# Substitutions in a nanobody against a bacterial DUF2283 domain-containing protein

The target is a bacterial DUF2283 domain-containing protein.

Target sequence: MKFTYDPEADAAYFRLSKTRPQAAVEVREGVILHVTEHDKIVGIEILDAKSRLPIPALMKSPVADGAHSH

Starting nanobody (VHH), numbered sequentially along the chain: AVQLQASGGGFVQPGGSLRLSCAASGFTSGIKAMGWFRQAPGKEREFVSAIFWGSGKTYYADSVKGRFTISRDNSKNTVYLQMNSLRAEDTATYYCAASLESTLFPIFYDYWGQGTQVTVSS

The predicted pose of the binder on its target:
């Protein structure tokens, strides 16, 4: 898993799979699921991200870099 | 395929204005977002502005908010970027891009114009 934040766009992307998405579905304003066939979620894009996510913590935390306890 | 033609760049003094245009042609019915990105020499390409086709919602980089306005012509597949109060740091090549998805991330923009130069200098 890889986390990317673009401070100019104020947009965040959580890459959940190496598979390239085939479509995107906005499930709420500014919350976009990137999907493949059969609705497999391969990425999550969050717009207006600094008001919705703990961006400083995500940029510093190994959890955002795909570190998983367990 | 989609083809993008960007125009309207030029030389302008600080405080001046320019209007960029980007015309989309070809098989354009799948476009869901169009936007502008810029790259100055020695710098990474950066997001400037985008408009989502379905919702009409617009997005701006923090560095251009209040100075730049993106708009579209509903009778044409054309977007415009009105750039006011230009500064030296706005000097860059401006690229128009289009995506088949509503996204602000350039990796998901499949169609790119050749760019138009904007130079802000005394």
């Amino acid at each position: 898993m890889k986390f990317t934040y673009d401070p100019e766009a104020d947009a965040a992307y959580f890459r959940l799979s190496k598979t390239r998405p085939q479509a995107a579905v906005e499930v709420r304003e500014g919350v976009i699921l990137h999907v493949t066939e059969h609705d497999k979620i391969v990425g999550i894009e969050i717009l207006d991200a600094k008001s919705r996510l703990p961006i400083p913590a995500l940029m510093k935390s190994p959890v955002a870099d795909g570190a998983h306890s367990h | 395929a989609v083809q993008l033609q960007a125009s309207g760049g030029g030389f302008v003094q600080p405080g001046g204005s320019l209007r960029l245009s980007c015309a989309a042609s070809g098989f354009t019915s799948g476009i869901k977002a169009m936007g502008w990105f810029r790259q100055a020499p020695g710098k990474e390409r950066e997001f400037v502005s985008a408009i989502f086709w379905g919702s009409g919602k617009t997005y701006y980089a923090d560095s251009v908010k209040g100075r730049f306005t993106i708009s579209r012509d509903n009778s044409k597949n054309t977007v415009y970027l009105q750039m006011n109060s230009l500064r030296a740091e706005d000097t860059a090549t401006y690229y128009c891009a289009a995506s088949l998805e509503s996204t602000l991330f350039p990796i998901f923009y499949d169609y790119w114009g050749q760019g138009t130069q904007v130079t802000v200098s005394s």

Every structure and binding outcome described here is a computational prediction, not a measurement.

Design 1. F108D greatly reduces predicted binding relative to the starting nanobody, the initial baseline. In CDR3, F108 rests against target Y13, P21 and H34, whereas the aspartate variant cannot be placed reliably. A short, charged side chain is probably a poor partner for these rings.

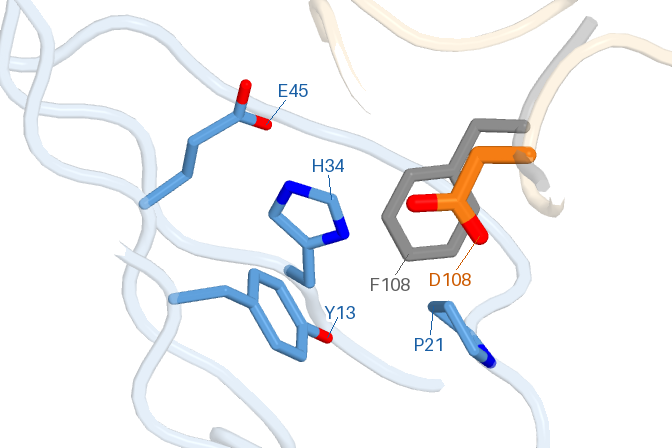
F108D near target Y13, P21 and H34, with the old side chain gray, the new one orange and target residues blue. Here and below, any dashes link polar atoms that lie close in one sampled model; the text counts only contacts that most of the models share.

Design 2. L104V/F108I is a much poorer predicted binder, with no dependable model of the complex. In the baseline, L104 contacts target A9, A11 and L47, and its backbone hydrogen-bonds to target E45. Smaller, beta-branched side chains may fill both CDR3 sites badly, but their effects cannot be separated.

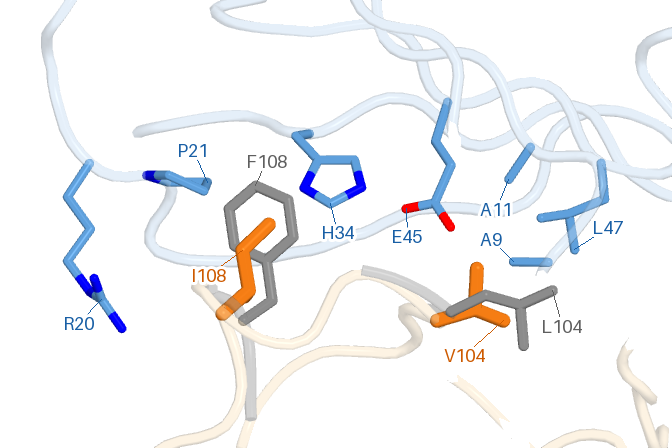
L104V/F108I with target A9, A11, P21, H34 and L47.

Design 3. With I107T, predicted binding is reduced and the nanobody's placement becomes uncertain. I107, in CDR3, only grazes target R20, so its contacts do not explain the loss.

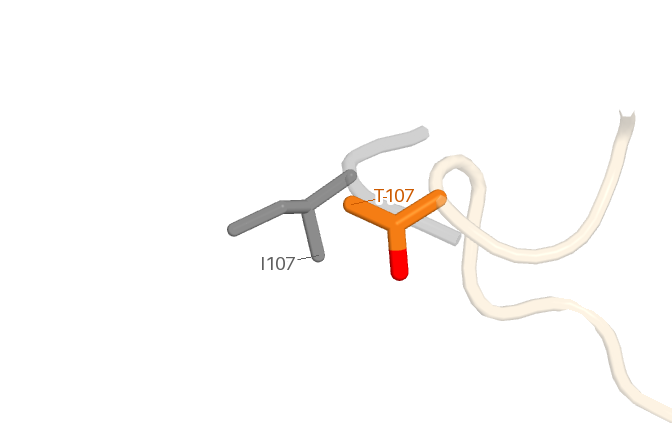
I107T, with no target residue near enough to be drawn.

Design 4. T103N sharply reduces predicted binding. T103, in CDR3, hydrogen-bonds to E45 on a target strand, and the variant gives no trustworthy complex. Asparagine is also polar, but its longer amide may not reproduce the geometry of the hydroxyl.

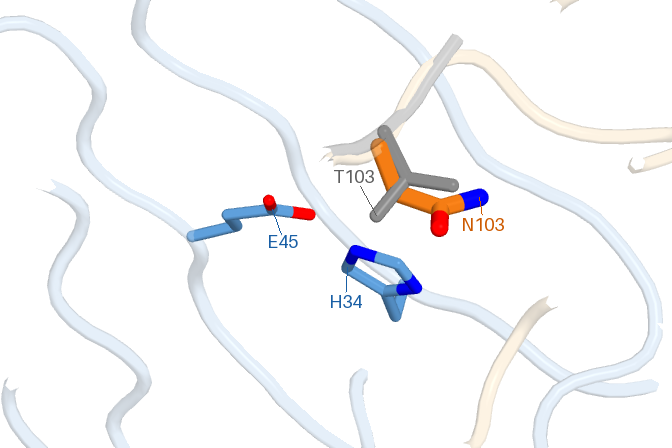
T103N beside target H34 and E45.

Design 5. S102T improves predicted binding and becomes the baseline. The CDR3 serine lightly touches target I32, while threonine also brushes target A24, E26 and E45, so its added methyl may fill a small gap. In the framework, F47 gains contact with target E8 as D62 and S63 lose backbone hydrogen bonds to it.

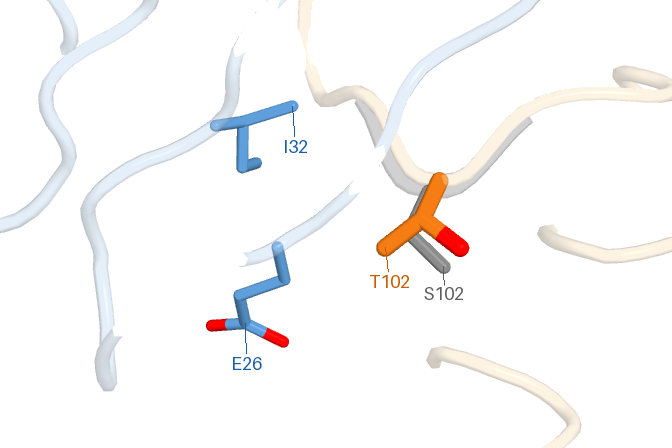
S102T near target E26 and I32.

Design 6. E101L/F105Y is a better predicted binder, and both CDR3 substitutions are carried forward. E101 contacts target A23 and A24 and hydrogen-bonds to the A24 backbone. Leucine gives up that bond but extends the packing to target P21, which plausibly suits this nonpolar patch. Y105 retains the phenylalanine's contacts with target A11, A12, Y13 and E45, stops packing against T4, and hydrogen-bonds to the target backbone at T4, A11 and Y13. This comparison alone cannot credit either substitution.

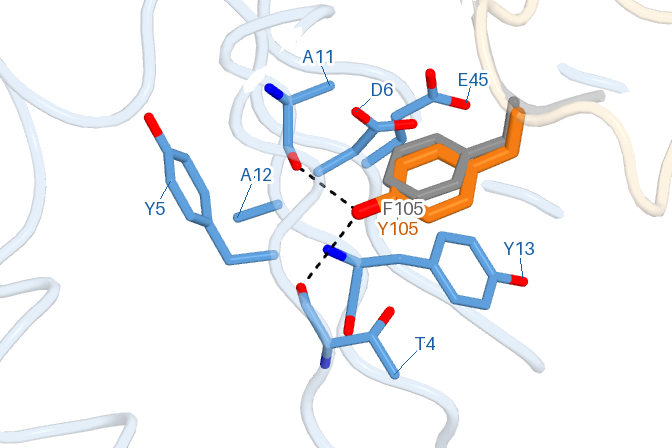
F105Y among target T4, A11, A12, Y13 and E45.

Design 7. The reversion Y105F improves predicted binding further and becomes the baseline. The tyrosine's hydrogen bonds disappear, F105 lies against target D6, A11, A12, Y13 and E45, and binder L104 gains contact with target A11. Those bonds may not repay the cost of removing the hydroxyl from water. This design differs from design 5 only by E101L, which identifies leucine as the useful substitution in design 6.

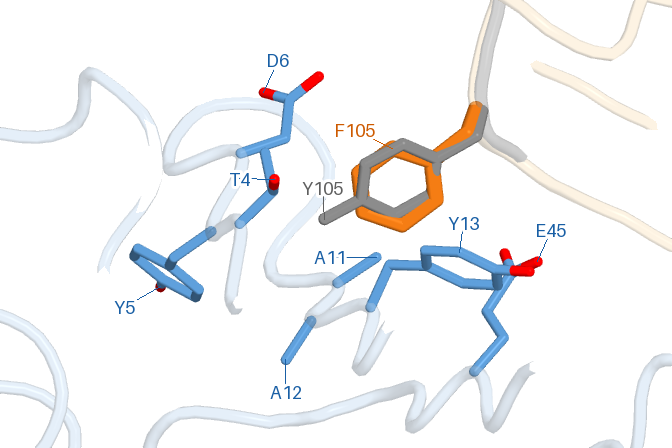
Y105F among target D6, A11, A12, Y13 and E45.

Design 8. L104F leaves predicted binding greatly reduced, with no reliable bound arrangement. Leucine fits against target A9, A11 and L47. Phenylalanine is also hydrophobic, so shape is the likelier problem: a rigid ring may crowd the site and disturb the backbone hydrogen bond to target E45.

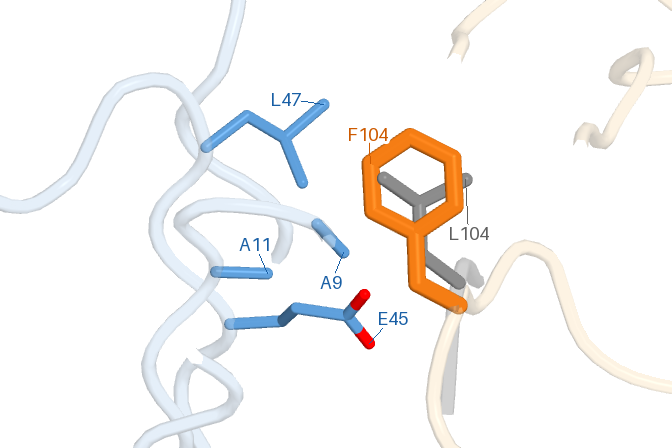
L104F with target A9, A11, E45 and L47.

Design 9. After I107F, predicted binding is essentially unchanged, and the baseline keeps isoleucine. Both residues hydrogen-bond to target R20 through their backbone, and the ring finds no new packing partner.

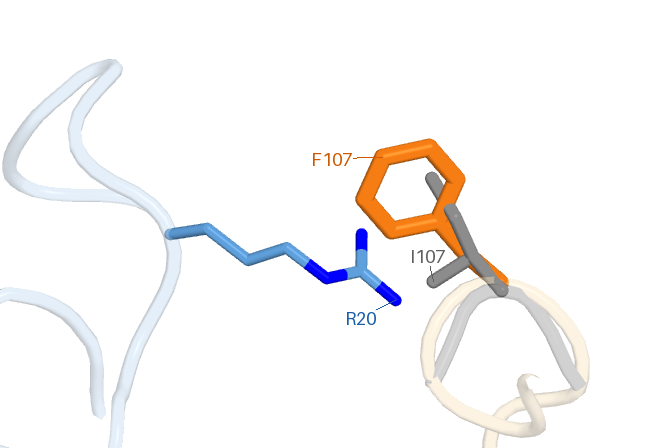
I107F beside target R20.

Design 10. F105K is a far poorer predicted binder. Lysine retains contact with target D6 but loses A11, A12, Y13 and E45. Binder L104 also loses its contact with target A11, and binder I107 its bond to target R20. Despite the acidic residues nearby, a flexible cation apparently cannot replace the broad face of the ring.

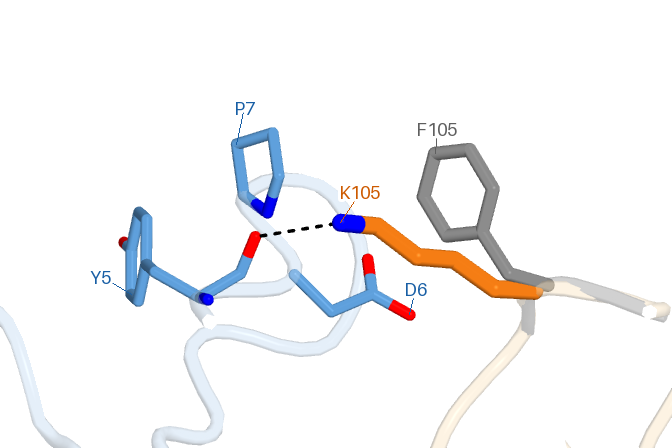
F105K near target Y5, D6 and P7, with the old binder laid onto the new pose.

Design 11. F108Y reduces predicted binding. Tyrosine preserves the contacts with target Y13, P21 and H34, and adds packing against R20 and a hydrogen bond to Y13. These contacts do not account for the decline, though burying a hydroxyl may carry a cost, as suggested at position 105.

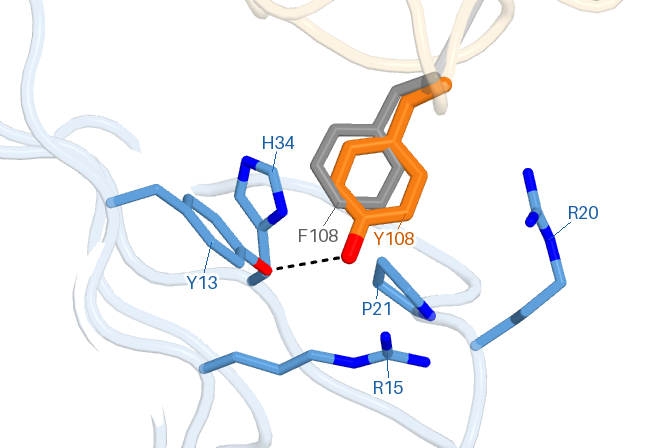
F108Y with target Y13, R20, P21 and H34.

Design 12. T102S/I107G has little effect on predicted binding and is not retained. Serine loses a faint contact with target H34. Glycine loses the backbone bond to target R20 and only skims R20, S69 and H70. Binder K57 exchanges packing against target E29 for a salt bridge with E26. Since design 5 favors threonine, either the changes offset each other or its advantage depends on the surrounding sequence.

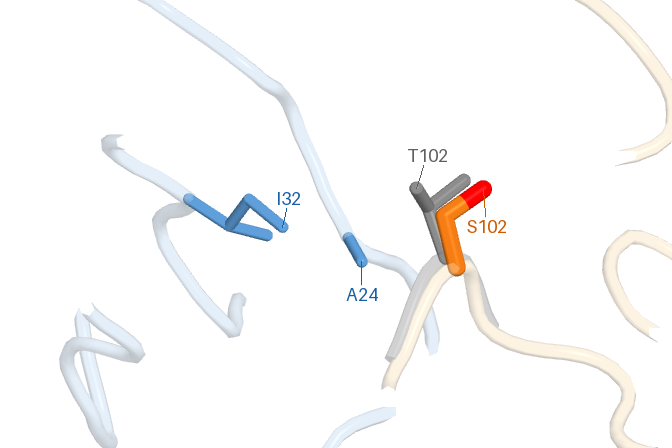
T102S near target A24 and I32.

Design 13. F52L is about as good a predicted binder as the baseline, which stays in place. F52, in CDR2, lies against target I32 and L47, while leucine scarcely reaches L47. Binder T102 now packs against target I32, possibly compensating.

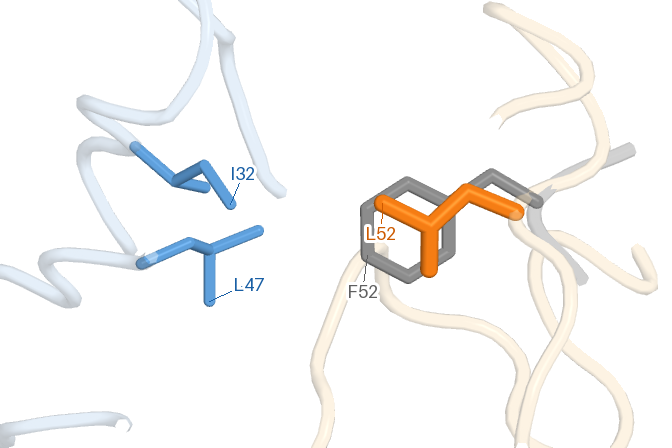
F52L beside target I32 and L47.

Design 14. With T102S/T103N, predicted binding is reduced. The hydrogen bond from position 103 to target E45 gives way to marginal contacts with H34 and E45, and position 102 no longer reaches either. Binder K57 again trades packing against target E29 for a salt bridge with E26. The lost hydrogen bond is a plausible cause, though the pair does not isolate it.

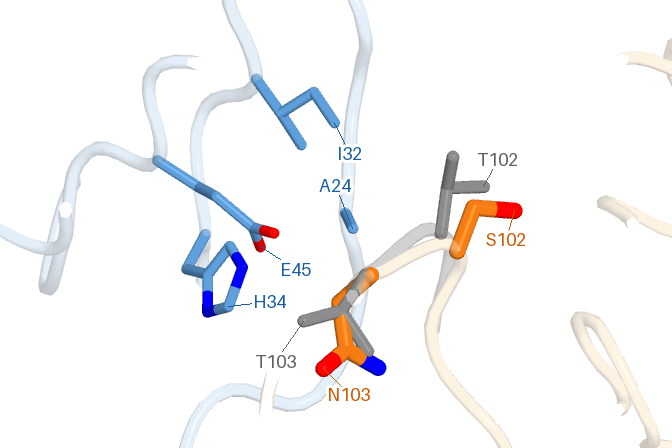
T102S/T103N with target A24, I32, H34 and E45.

Design 15. L101D/F105E severely reduces predicted binding, and no credible complex emerges. Two hydrophobic side chains become carboxylates, one at the target's P21, A23 and A24 patch and the other near its acidic D6 and E45. Lost packing and charge repulsion could both contribute, in unknown shares.

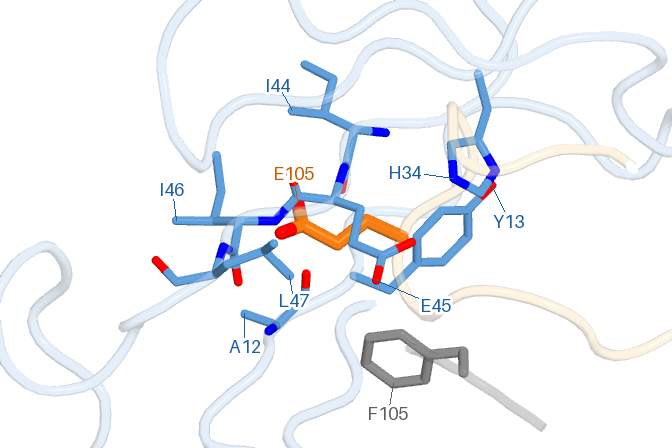
F105E near target A12, Y13 and E45, with the variant laid onto the earlier design's pose.

Design 16. T103S leaves predicted binding about the same, and the baseline keeps threonine. Serine preserves the hydrogen bond to target E45, suggesting that the hydroxyl matters more here than the methyl. Binder K57 also gains a salt bridge with target E26.

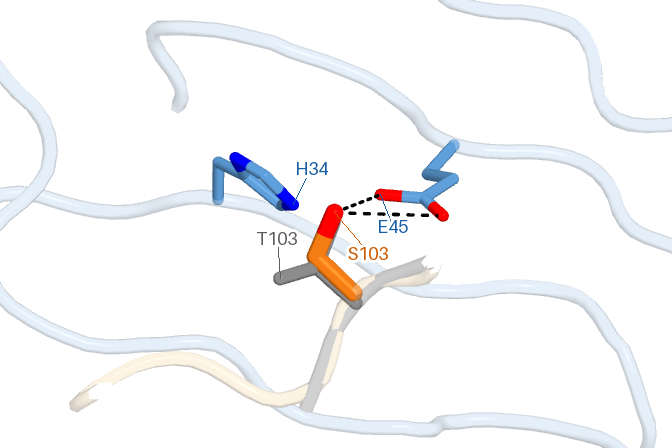
T103S beside target H34 and E45.

Design 17. T103N, made alone on the current baseline, is a poorer predicted binder. Asparagine only brushes target H34 and E45, and the hydrogen bond is lost. The penalty is smaller than in design 4, but the contrast with serine supports a need for a short hydroxyl-bearing side chain.

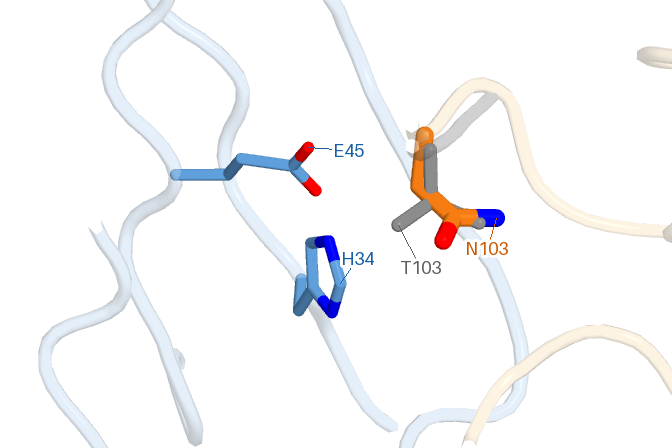
T103N with target H34 and E45.

Design 18. Following L101M, predicted binding is effectively unchanged, and leucine stays. Methionine covers the same target residues, P21, A23 and A24, and reaches H34 without evident benefit. The patch seems to accept either hydrophobic side chain.

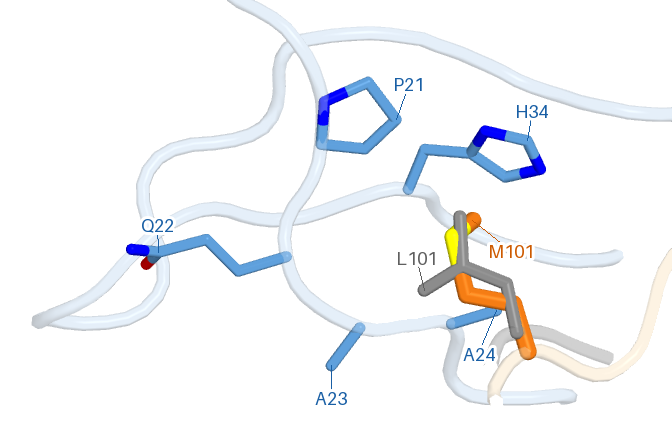
L101M near target P21, A23, A24 and H34.

The best design overall is design 7, which carries E101L/S102T. It is a far better predicted binder than the starting nanobody, and its interface is modelled with confidence.

Final sequence: AVQLQASGGGFVQPGGSLRLSCAASGFTSGIKAMGWFRQAPGKEREFVSAIFWGSGKTYYADSVKGRFTISRDNSKNTVYLQMNSLRAEDTATYYCAASLLTTLFPIFYDYWGQGTQVTVSS

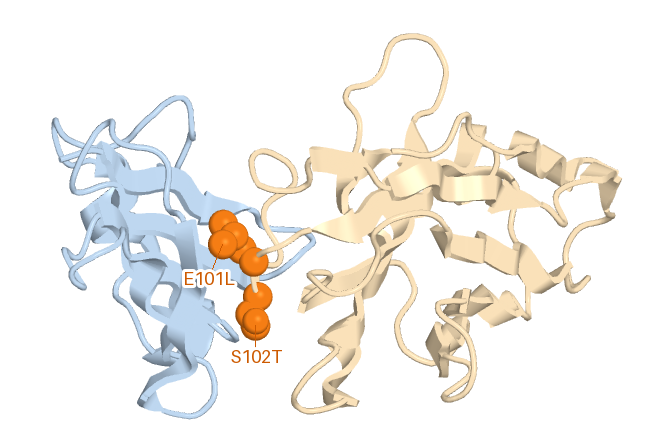
The final complex, with the target pale blue, the binder pale orange and the side chains that differ from the start as orange spheres.

Against this target, the predictions favor an interface carried by a largely hydrophobic CDR3. They prefer phenylalanine at binder position 105, against target D6, A11, A12, Y13 and E45, and at 108, against target Y13, P21 and H34. Leucine suits position 104, beside target A9, A11 and L47, and leucine or methionine suits 101, over target P21, A23 and A24. Position 103 does best with threonine or serine to hydrogen-bond with target E45, and threonine is favored at 102, although perhaps not in every background. Position 52 tolerates leucine, and 107 tolerates phenylalanine, though threonine there is unfavorable in the starting sequence. Framework contacts with target E8, A9 and K50, and salt bridges from binder K57 and D110 to target E29 and R20, also appear in the model, but no substitution tests them.

The predictions disfavor charge at binder positions 105 and 108, glutamate at 101, phenylalanine at 104 and asparagine at 103. They also disfavor tyrosine at 105 and 108, even though it adds hydrogen bonds at both.